# Mutations in a nanobody designed against a DUF3572 protein

The target was a DUF3572 domain-containing protein from Pseudomonadota, possibly a single domain of it: MRDRDSNEDAEALALRALVWTLVEPDRAMRLLSVTGLEPHDLRARASDPTVLSAALGFLENHEPDLIACAESLGVKPEALVRAHAKLDQGEFEA

The starting nanobody, numbered sequentially like the target, was: QVQLQESGGGLVQAGGSLRLSCAVSGITISNYVMYWYRQAPGKQRELVAIILKSGSTVYADSAKGRFTISRDNTKNTVYLQMDNLKPEDTAVYYCNAREVIISYWGQGTQVTVSS

Here is the predicted structure of the unmutated complex.
């Protein structure tokens, strides 16, 4: 399957990846544990680039989840890694 | 104290090769995703290459087929082999280690490619 969403913006892809992460309870708890986020942060700030970047960083740091997420979303794992790098660039602009 | 120290940059003619090294202390690089970024004067910093904890690699389009990221866990060192260099590759190259929300940066090494 070719990736025809090569121009999907990084925030939209990251949001889809965050949703996928939260579906499985043990994975969601790991996300909260390693990021320091609370369940309220996920509900109230899901569109915040720092929350989205943290979700992609979590996946990037556990490759089996990264691959599984990419497969579920119909993208290559590299797309998630590139999206993370884009969101981090915004974080380092200052 | 975590330190990332890049080396191996310099002046090279177009078509040439360089190998950058990033010697890391204070952390174990196999626990981190390791990046190479570059920044040319007046331009935004851009991704060059990534090596995941598993050893899998990801490249920016500008680097694909010419650059190779690798690591030696026993020396705690990350490398960037750059072949067929072009003047547009001229930039300061930075090593970066990330674990979810924790990030460490080196100070950079200058690469200058003359035509």

All structures and effects on binding were computed, and none was tested by experiment.

1. Y35T, in CDR1, was predicted to be deleterious. Tyr35 had hydrogen-bonded to the target's Glu60 and His84, whereas threonine made no consistent contact with the target. Although it also carries a hydroxyl group, threonine was probably too short to reach these partners. The starting design remained the running best.

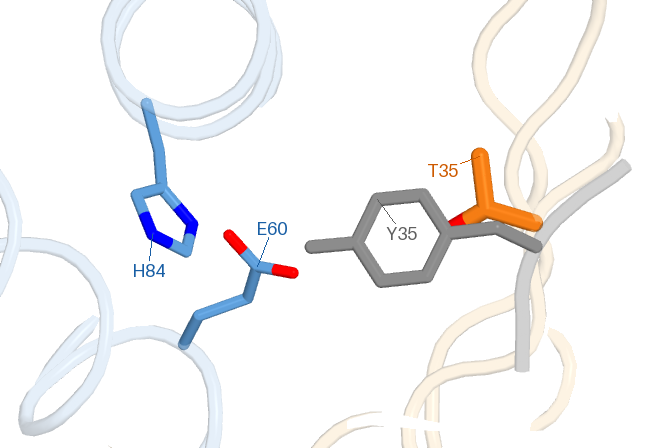
Close-up of Y35T with target Glu60 and His84, showing the old side chain in gray, the new one in orange and target residues in blue. Throughout, dashed lines are the polar contacts of just the one model drawn; the text counts only contacts that most of the models share.

2. The mutant combining I50N in CDR2 with V100G in CDR3 was predicted to bind far worse, and could not be placed reliably on the target. Ile50 had rested against target Val81, and Val100 against target Val34, Gly57, Phe58 and Asn61. Removing nonpolar surface at both sites may have undermined the interface, but the effects of the two mutations could not be separated. Neither was kept.

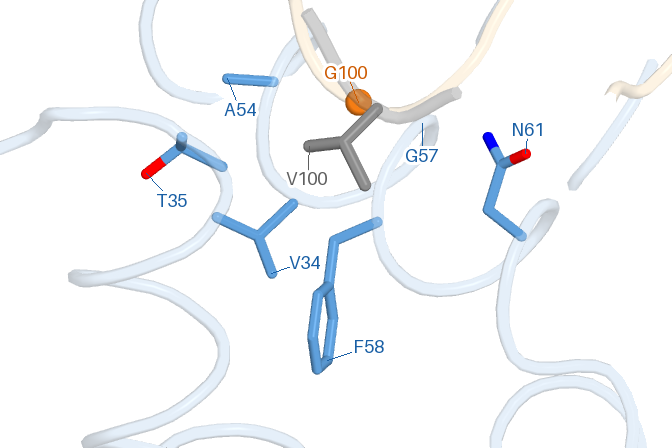
V100G with target Val34, Thr35, Ala54, Gly57, Phe58 and Asn61.

3. With I50V in CDR2 and R98K in CDR3, predicted affinity rose sharply. Both mutations were conservative: Val50 still lay against target Val81, and Lys98 preserved the salt bridge to target Asp88. The only new feature was the approach of binder Lys64 to the similarly charged target Arg82, so the contacts did not explain the gain. The mutant became the running best, and both mutations were carried forward.

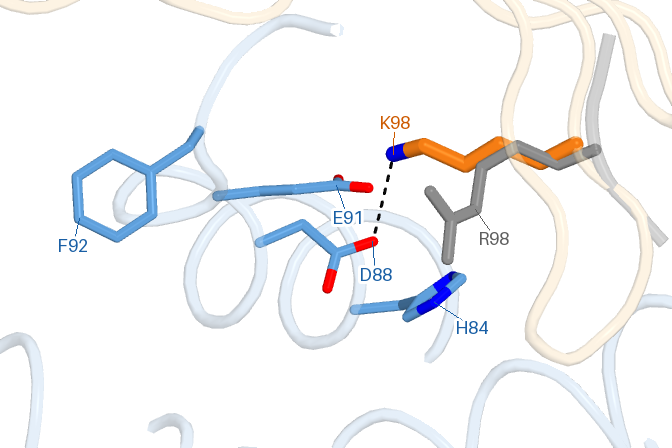
R98K with target His84, Asp88, Glu91 and Phe92.

4. The CDR3 pair E99I and I101R was predicted to be neutral. Position 99 only grazed target Asn61, whether it held glutamate or isoleucine. Arg101 kept isoleucine's contact with target Thr35, hydrogen-bonded to that residue's backbone and also reached target Ala54. Binder Val100 gained contact with Thr35, but binder Lys53 lost its hydrogen bond to Asn61. These changes may have offset one another, and the running best was unchanged.

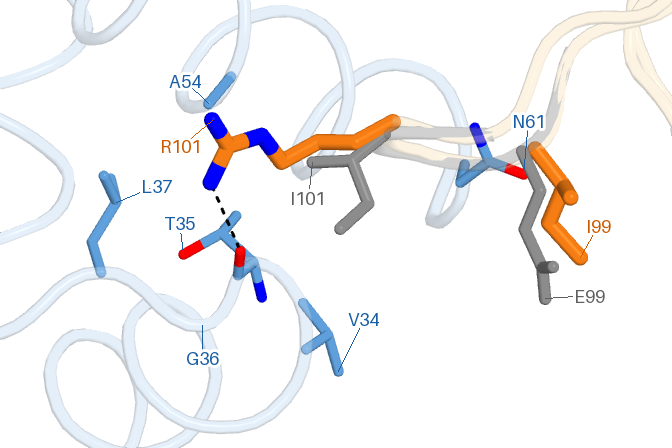
E99I and I101R with target Val34, Thr35, Ala54 and Asn61.

5. L52F with S56G, both in CDR2, was predicted to be strongly deleterious. Phe52 retained leucine's contact with target Glu63 and extended to target Leu66, while Gly56 could not supply serine's hydrogen bond to Glu63. The whole binder shifted. Its Tyr35 and Leu47 met target Val81 and its Asp61 formed a salt bridge with target Lys76, but its Val33, Leu47 and Val50 lost their respective contacts with target Glu60, Ala85 and Val81. The bulky ring may have forced this rearrangement, though the glycine could have contributed. The mutant was discarded.

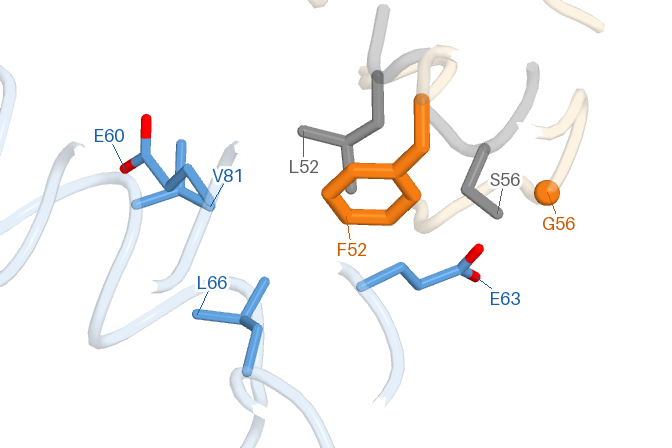
L52F and S56G with target Glu60, Glu63, Leu66 and Val81.

6. Predicted affinity fell with V33L in CDR1, which was not retained. Valine had touched target Glu60, and the longer leucine reached target Asn61 as well, but binder Val50 lost contact with target Val81. Extra nonpolar bulk against this polar patch may have disturbed the neighbouring packing.

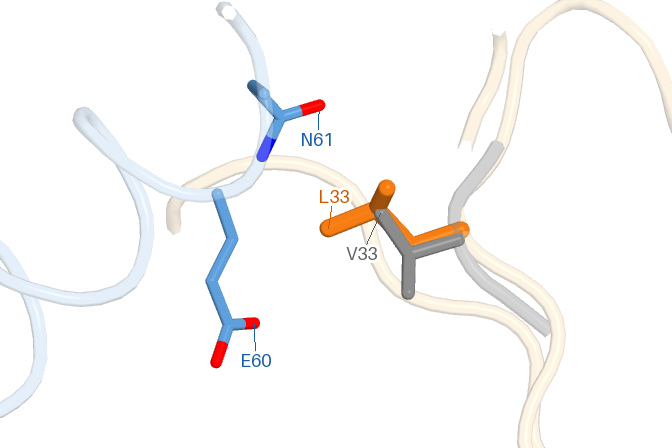
V33L with target Glu60 and Asn61.

7. The CDR3 mutant K98Y was predicted to bind much worse. Tyrosine lay against target Gly57 and His84 and hydrogen-bonded to the histidine, but it gave up the salt bridge to target Asp88. Binder Val100 also lost contact with target Phe58. Since both arginine and lysine had paired with Asp88, a positive charge appeared more valuable here than an aromatic ring. Lys98 stayed.

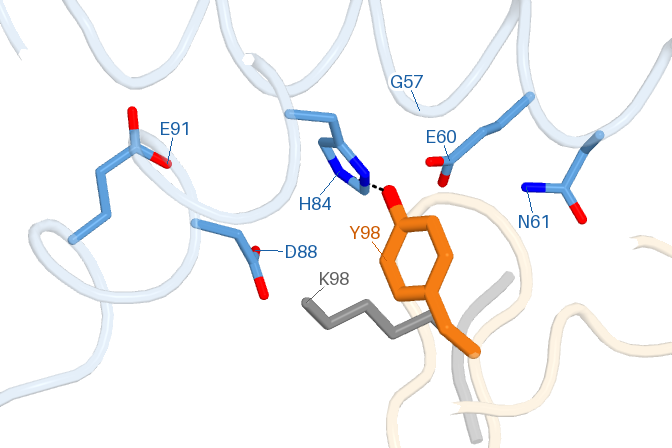
K98Y with target Gly57, His84 and Asp88.

8. V58P, in CDR2, caused a large fall in predicted affinity. Valine had contacted target Glu78 and Val81, of which proline kept only Glu78. The backbone hydrogen bond from the adjacent binder Tyr59 to target Arg82 also disappeared, although binder Leu47 now touched that arginine. Proline restricts the backbone and may have distorted this stretch of strand. The mutation was dropped.

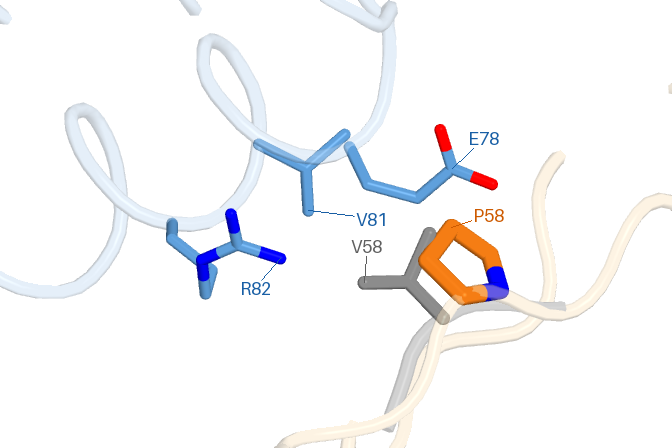
V58P with target Glu78, Val81 and Arg82.

9. Combining L52I and Y59V in CDR2 was predicted to be highly deleterious, and no reliable binding arrangement emerged. In the running best, Leu52 lay against target Glu63 and the backbone of Tyr59 hydrogen-bonded to target Arg82. Both replacements branch next to the backbone, which might have changed how CDR2 sat on the target, but neither could be singled out. The running best stood.

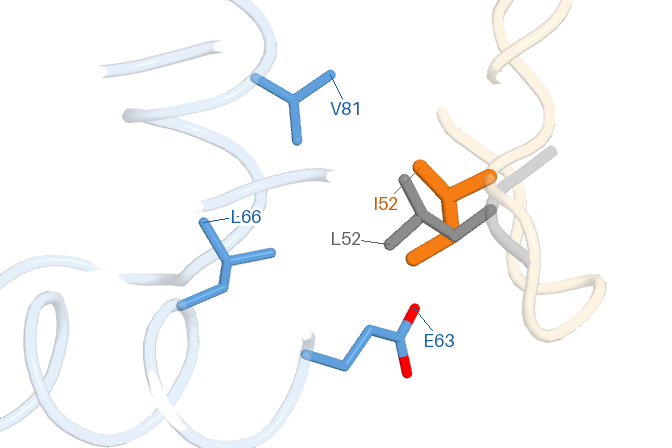
L52I with target Glu63, Leu66 and Val81.

10. L52V alone was predicted to bind far worse and was set aside. The shorter valine made only marginal contact with target Glu63, against which leucine had rested. Together with the phenylalanine and isoleucine mutants, this suggested that the site needed the particular length and shape of leucine, and that hydrophobicity alone was insufficient.

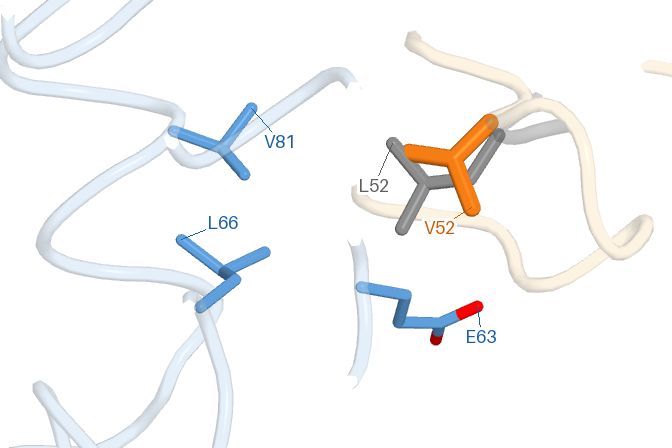
L52V with target Glu63, Leu66 and Val81.

11. Predicted affinity declined when S54H and S56K were introduced together in CDR2. Each serine had hydrogen-bonded to target Glu63. His54 merely leaned against the glutamate, and Lys56 scarcely reached it despite the complementary charge. The loss of well-placed hydroxyl groups was a plausible cause, although the share of each position was unresolved. Both serines were retained.

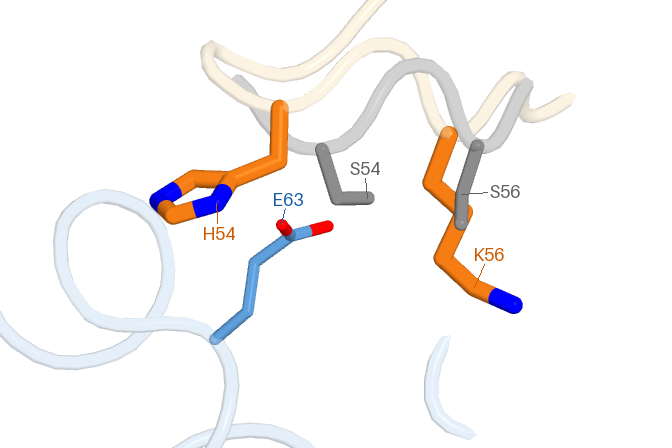
S54H and S56K with target Glu63.

12. The CDR2 mutant carrying V50Y and S56K was predicted to bind much worse, and its position on the target was uncertain. Val50 had contacted target Val81, and Ser56 had hydrogen-bonded to target Glu63. Because the preceding mutant had carried S56K with a smaller penalty, tyrosine was the likelier cause, perhaps being too large for the space beside Val81. Neither mutation was carried forward.

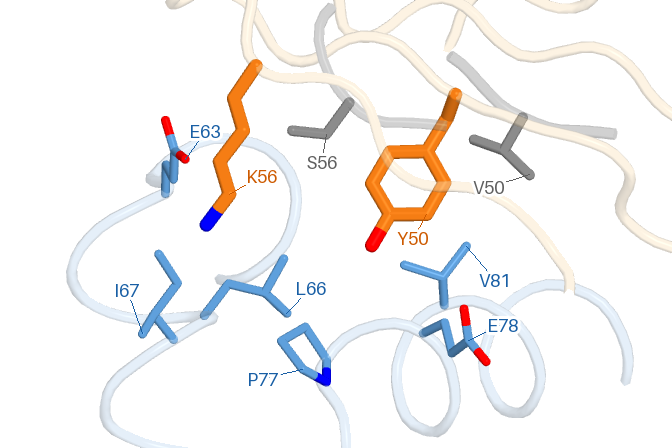
V50Y and S56K with target Glu63, Leu66, Glu78 and Val81.

13. V58A with Y59D, in CDR2, lowered predicted affinity steeply. Like proline, Ala58 kept contact with target Glu78 but lost target Val81. Asp59 held no lasting contact, so the backbone hydrogen bond to target Arg82 was gone. Further away, binder Leu47 left target Ala85, binder Lys64 moved away from Arg82, and binder Lys98 lost its salt bridge to target Asp88. This pattern suggested that positions 58 and 59 helped to seat the whole binder, and the mutant was discarded.

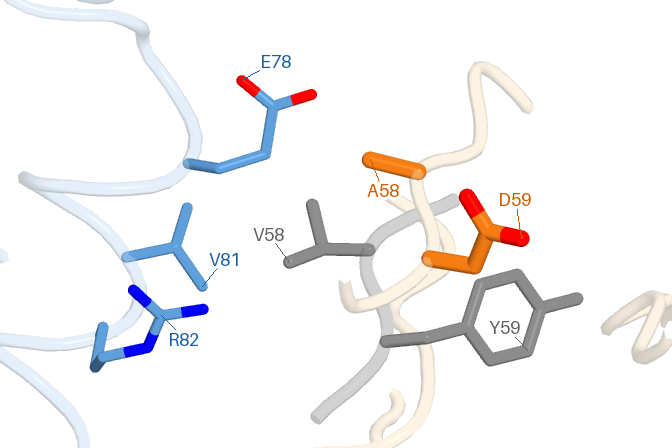
V58A and Y59D with target Glu78, Val81 and Arg82.

14. S103K, in CDR3, was predicted to be beneficial. Serine had made no persistent contact, whereas lysine formed salt bridges with target Asp88 and Glu91 and a hydrogen bond with target Ser53. Elsewhere, binder Tyr37 hydrogen-bonded to the backbone of target Ala85, binder Gln44 hydrogen-bonded to target Gln89, and binder Ile101 reached target Ala54, while binder Lys53 lost its hydrogen bond to target Asn61. A long cationic side chain appeared to bring an unused position within reach of an acidic patch. This mutant became the running best.

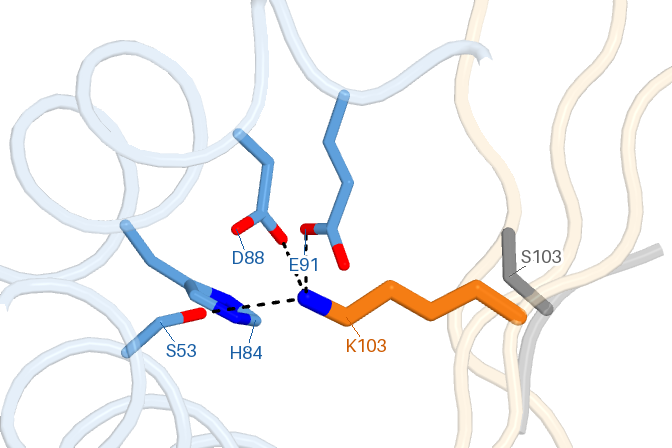
S103K with target Ser53, His84, Asp88 and Glu91.

15. The CDR1 mutant combining V33S and Y35R was predicted to bind better. Ser33 replaced valine's nonpolar contact with target Glu60 by a hydrogen bond. Arg35 gave up tyrosine's bond to Glu60, but kept the bond to target His84 and the contact with target Ala85, and added a salt bridge to target Asp88. Binder Lys98 gained hydrogen bonds to target Ser53 and His84, and binder Lys103 lay closer against target Glu91 while releasing Ser53. The bond from binder Gln44 to target Gln89 was lost. The mutations may have been complementary, with serine taking over Glu60 as arginine engaged Asp88, but neither was tested alone. Both entered the running best.

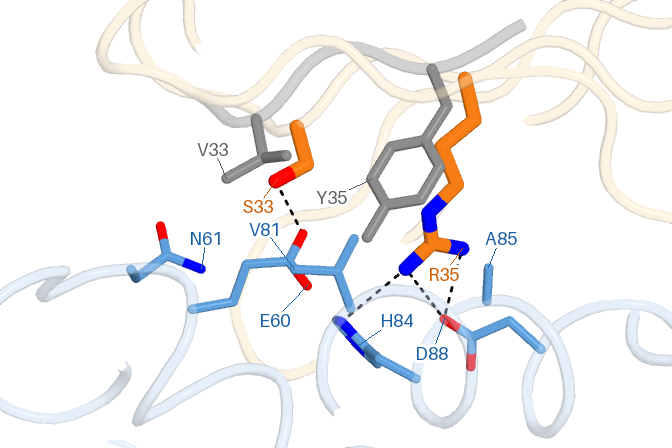
V33S and Y35R with target Glu60, His84, Ala85 and Asp88.

16. With L52F and Y59L in CDR2, predicted affinity dropped sharply, and the complex could not be modelled with confidence. In the running best, Leu52 now rested against target Glu60 and Val81, and the Tyr59 backbone still bonded to target Arg82. The result was consistent with a close fit around leucine, although replacing the tyrosine may also have mattered. Neither mutation was adopted.

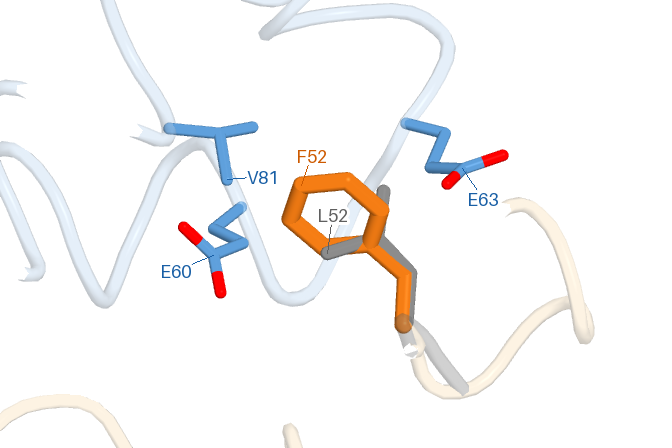
L52F with target Glu60, Glu63 and Val81, with the mutant superimposed on the earlier design's pose.

17. V50S in CDR2 with E99N in CDR3 left predicted affinity essentially unchanged. Ser50 only brushed target Glu60 and Val81, loosening valine's contact with the latter, and Asn99 was as peripheral as the glutamate had been. Binder Leu52 and Ser56 regained their contact and hydrogen bond, respectively, with target Glu63, while binder Trp105 lost its hydrogen bond to the backbone of target Glu91. Close nonpolar contact at position 50 thus seemed dispensable in this background. The running best was retained.

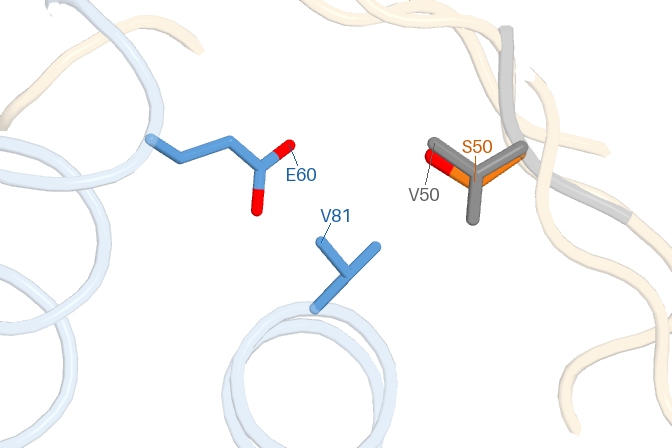
V50S with target Glu60 and Val81.

18. S54D, in CDR2, was predicted to be deleterious. It replaced serine's hydrogen bond to target Glu63 with a negative charge beside that glutamate, where repulsion would be expected. Binder Lys53 no longer rested against target Asn61, and binder Trp105 lost its bond to the target Glu91 backbone. A new hydrogen bond from the backbone of binder Leu47 to target Gln89 apparently did not compensate, and Ser54 was kept.

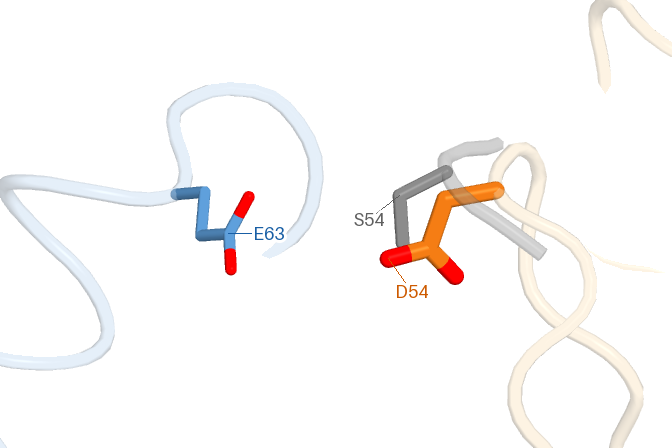
S54D with target Glu63.

19. The CDR2 mutation S56R was predicted to be neutral. Ser56 had only slight contact with target Glu63 in the running best, whereas arginine lay along it and formed salt bridges with both Glu63 and target Glu78. These interactions brought no clear gain, possibly because they were offset by the cost of desolvating and immobilising a flexible side chain. The mutation was not carried forward.

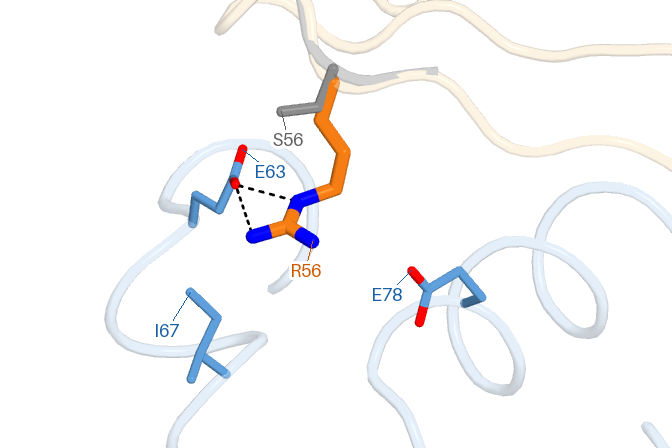
S56R with target Glu63, Ile67 and Glu78.

The best design overall was mutant 15, which carried V33S, Y35R, I50V, R98K and S103K. It had a confidently modelled interface and was predicted to bind far better than the starting nanobody.

Its sequence was: QVQLQESGGGLVQAGGSLRLSCAVSGITISNYSMRWYRQAPGKQRELVAVILKSGSTVYADSAKGRFTISRDNTKNTVYLQMDNLKPEDTAVYYCNAKEVIIKYWGQGTQVTVSS

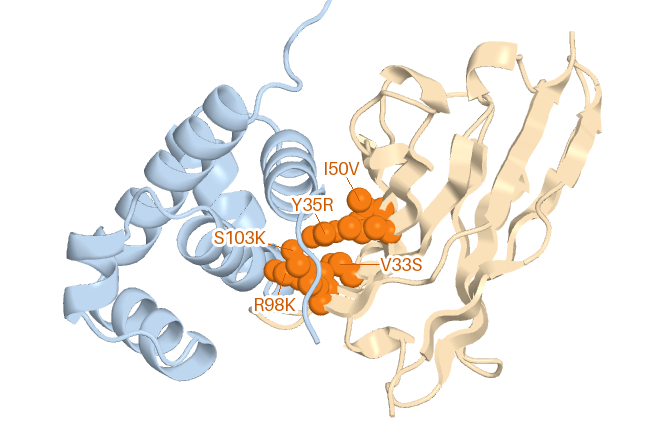
The final complex, with the target in pale blue, the binder in pale orange and the side chains that differ from the start as orange spheres.

The predictions chiefly favoured long, positively charged side chains facing the target's acidic patch at Asp88 and Glu91. Binder Arg35, Lys98 and Lys103 all paired with Asp88, Lys103 also paired with Glu91, and Arg35 and Lys98 hydrogen-bonded to target His84. Positive charge was not rewarded everywhere, since arginine at binder position 56 added salt bridges without a predicted benefit. Opposite target Glu60 and Glu63, the favoured residues were small hydrogen-bond donors, the binder's Ser33 and Ser54.

Around target Val81, the predictions favoured aliphatic side chains of specific size: leucine at binder position 52, valine at 58 and a small residue at 50. The backbone of binder Tyr59 held target Arg82, and every mutant replacing this tyrosine fared poorly, though always alongside another mutation. Binder Val100 and Ile101 covered the surface formed by target Val34, Thr35, Ala54 and Phe58, while the framework residues Tyr37, Arg45, Leu47 and Trp105 supported the interface along target Ala85, Gln89 and Phe92. Binder position 99 appeared tolerant.

In the binder, the predictions argued against a short side chain at 35, added nonpolar bulk at 33, a negative charge at 54, proline at 58, an uncharged ring at 98 and replacement of Leu52. With less certainty, because they appeared only in double mutants, they also disfavoured an aromatic residue at 50 and glycine at 100.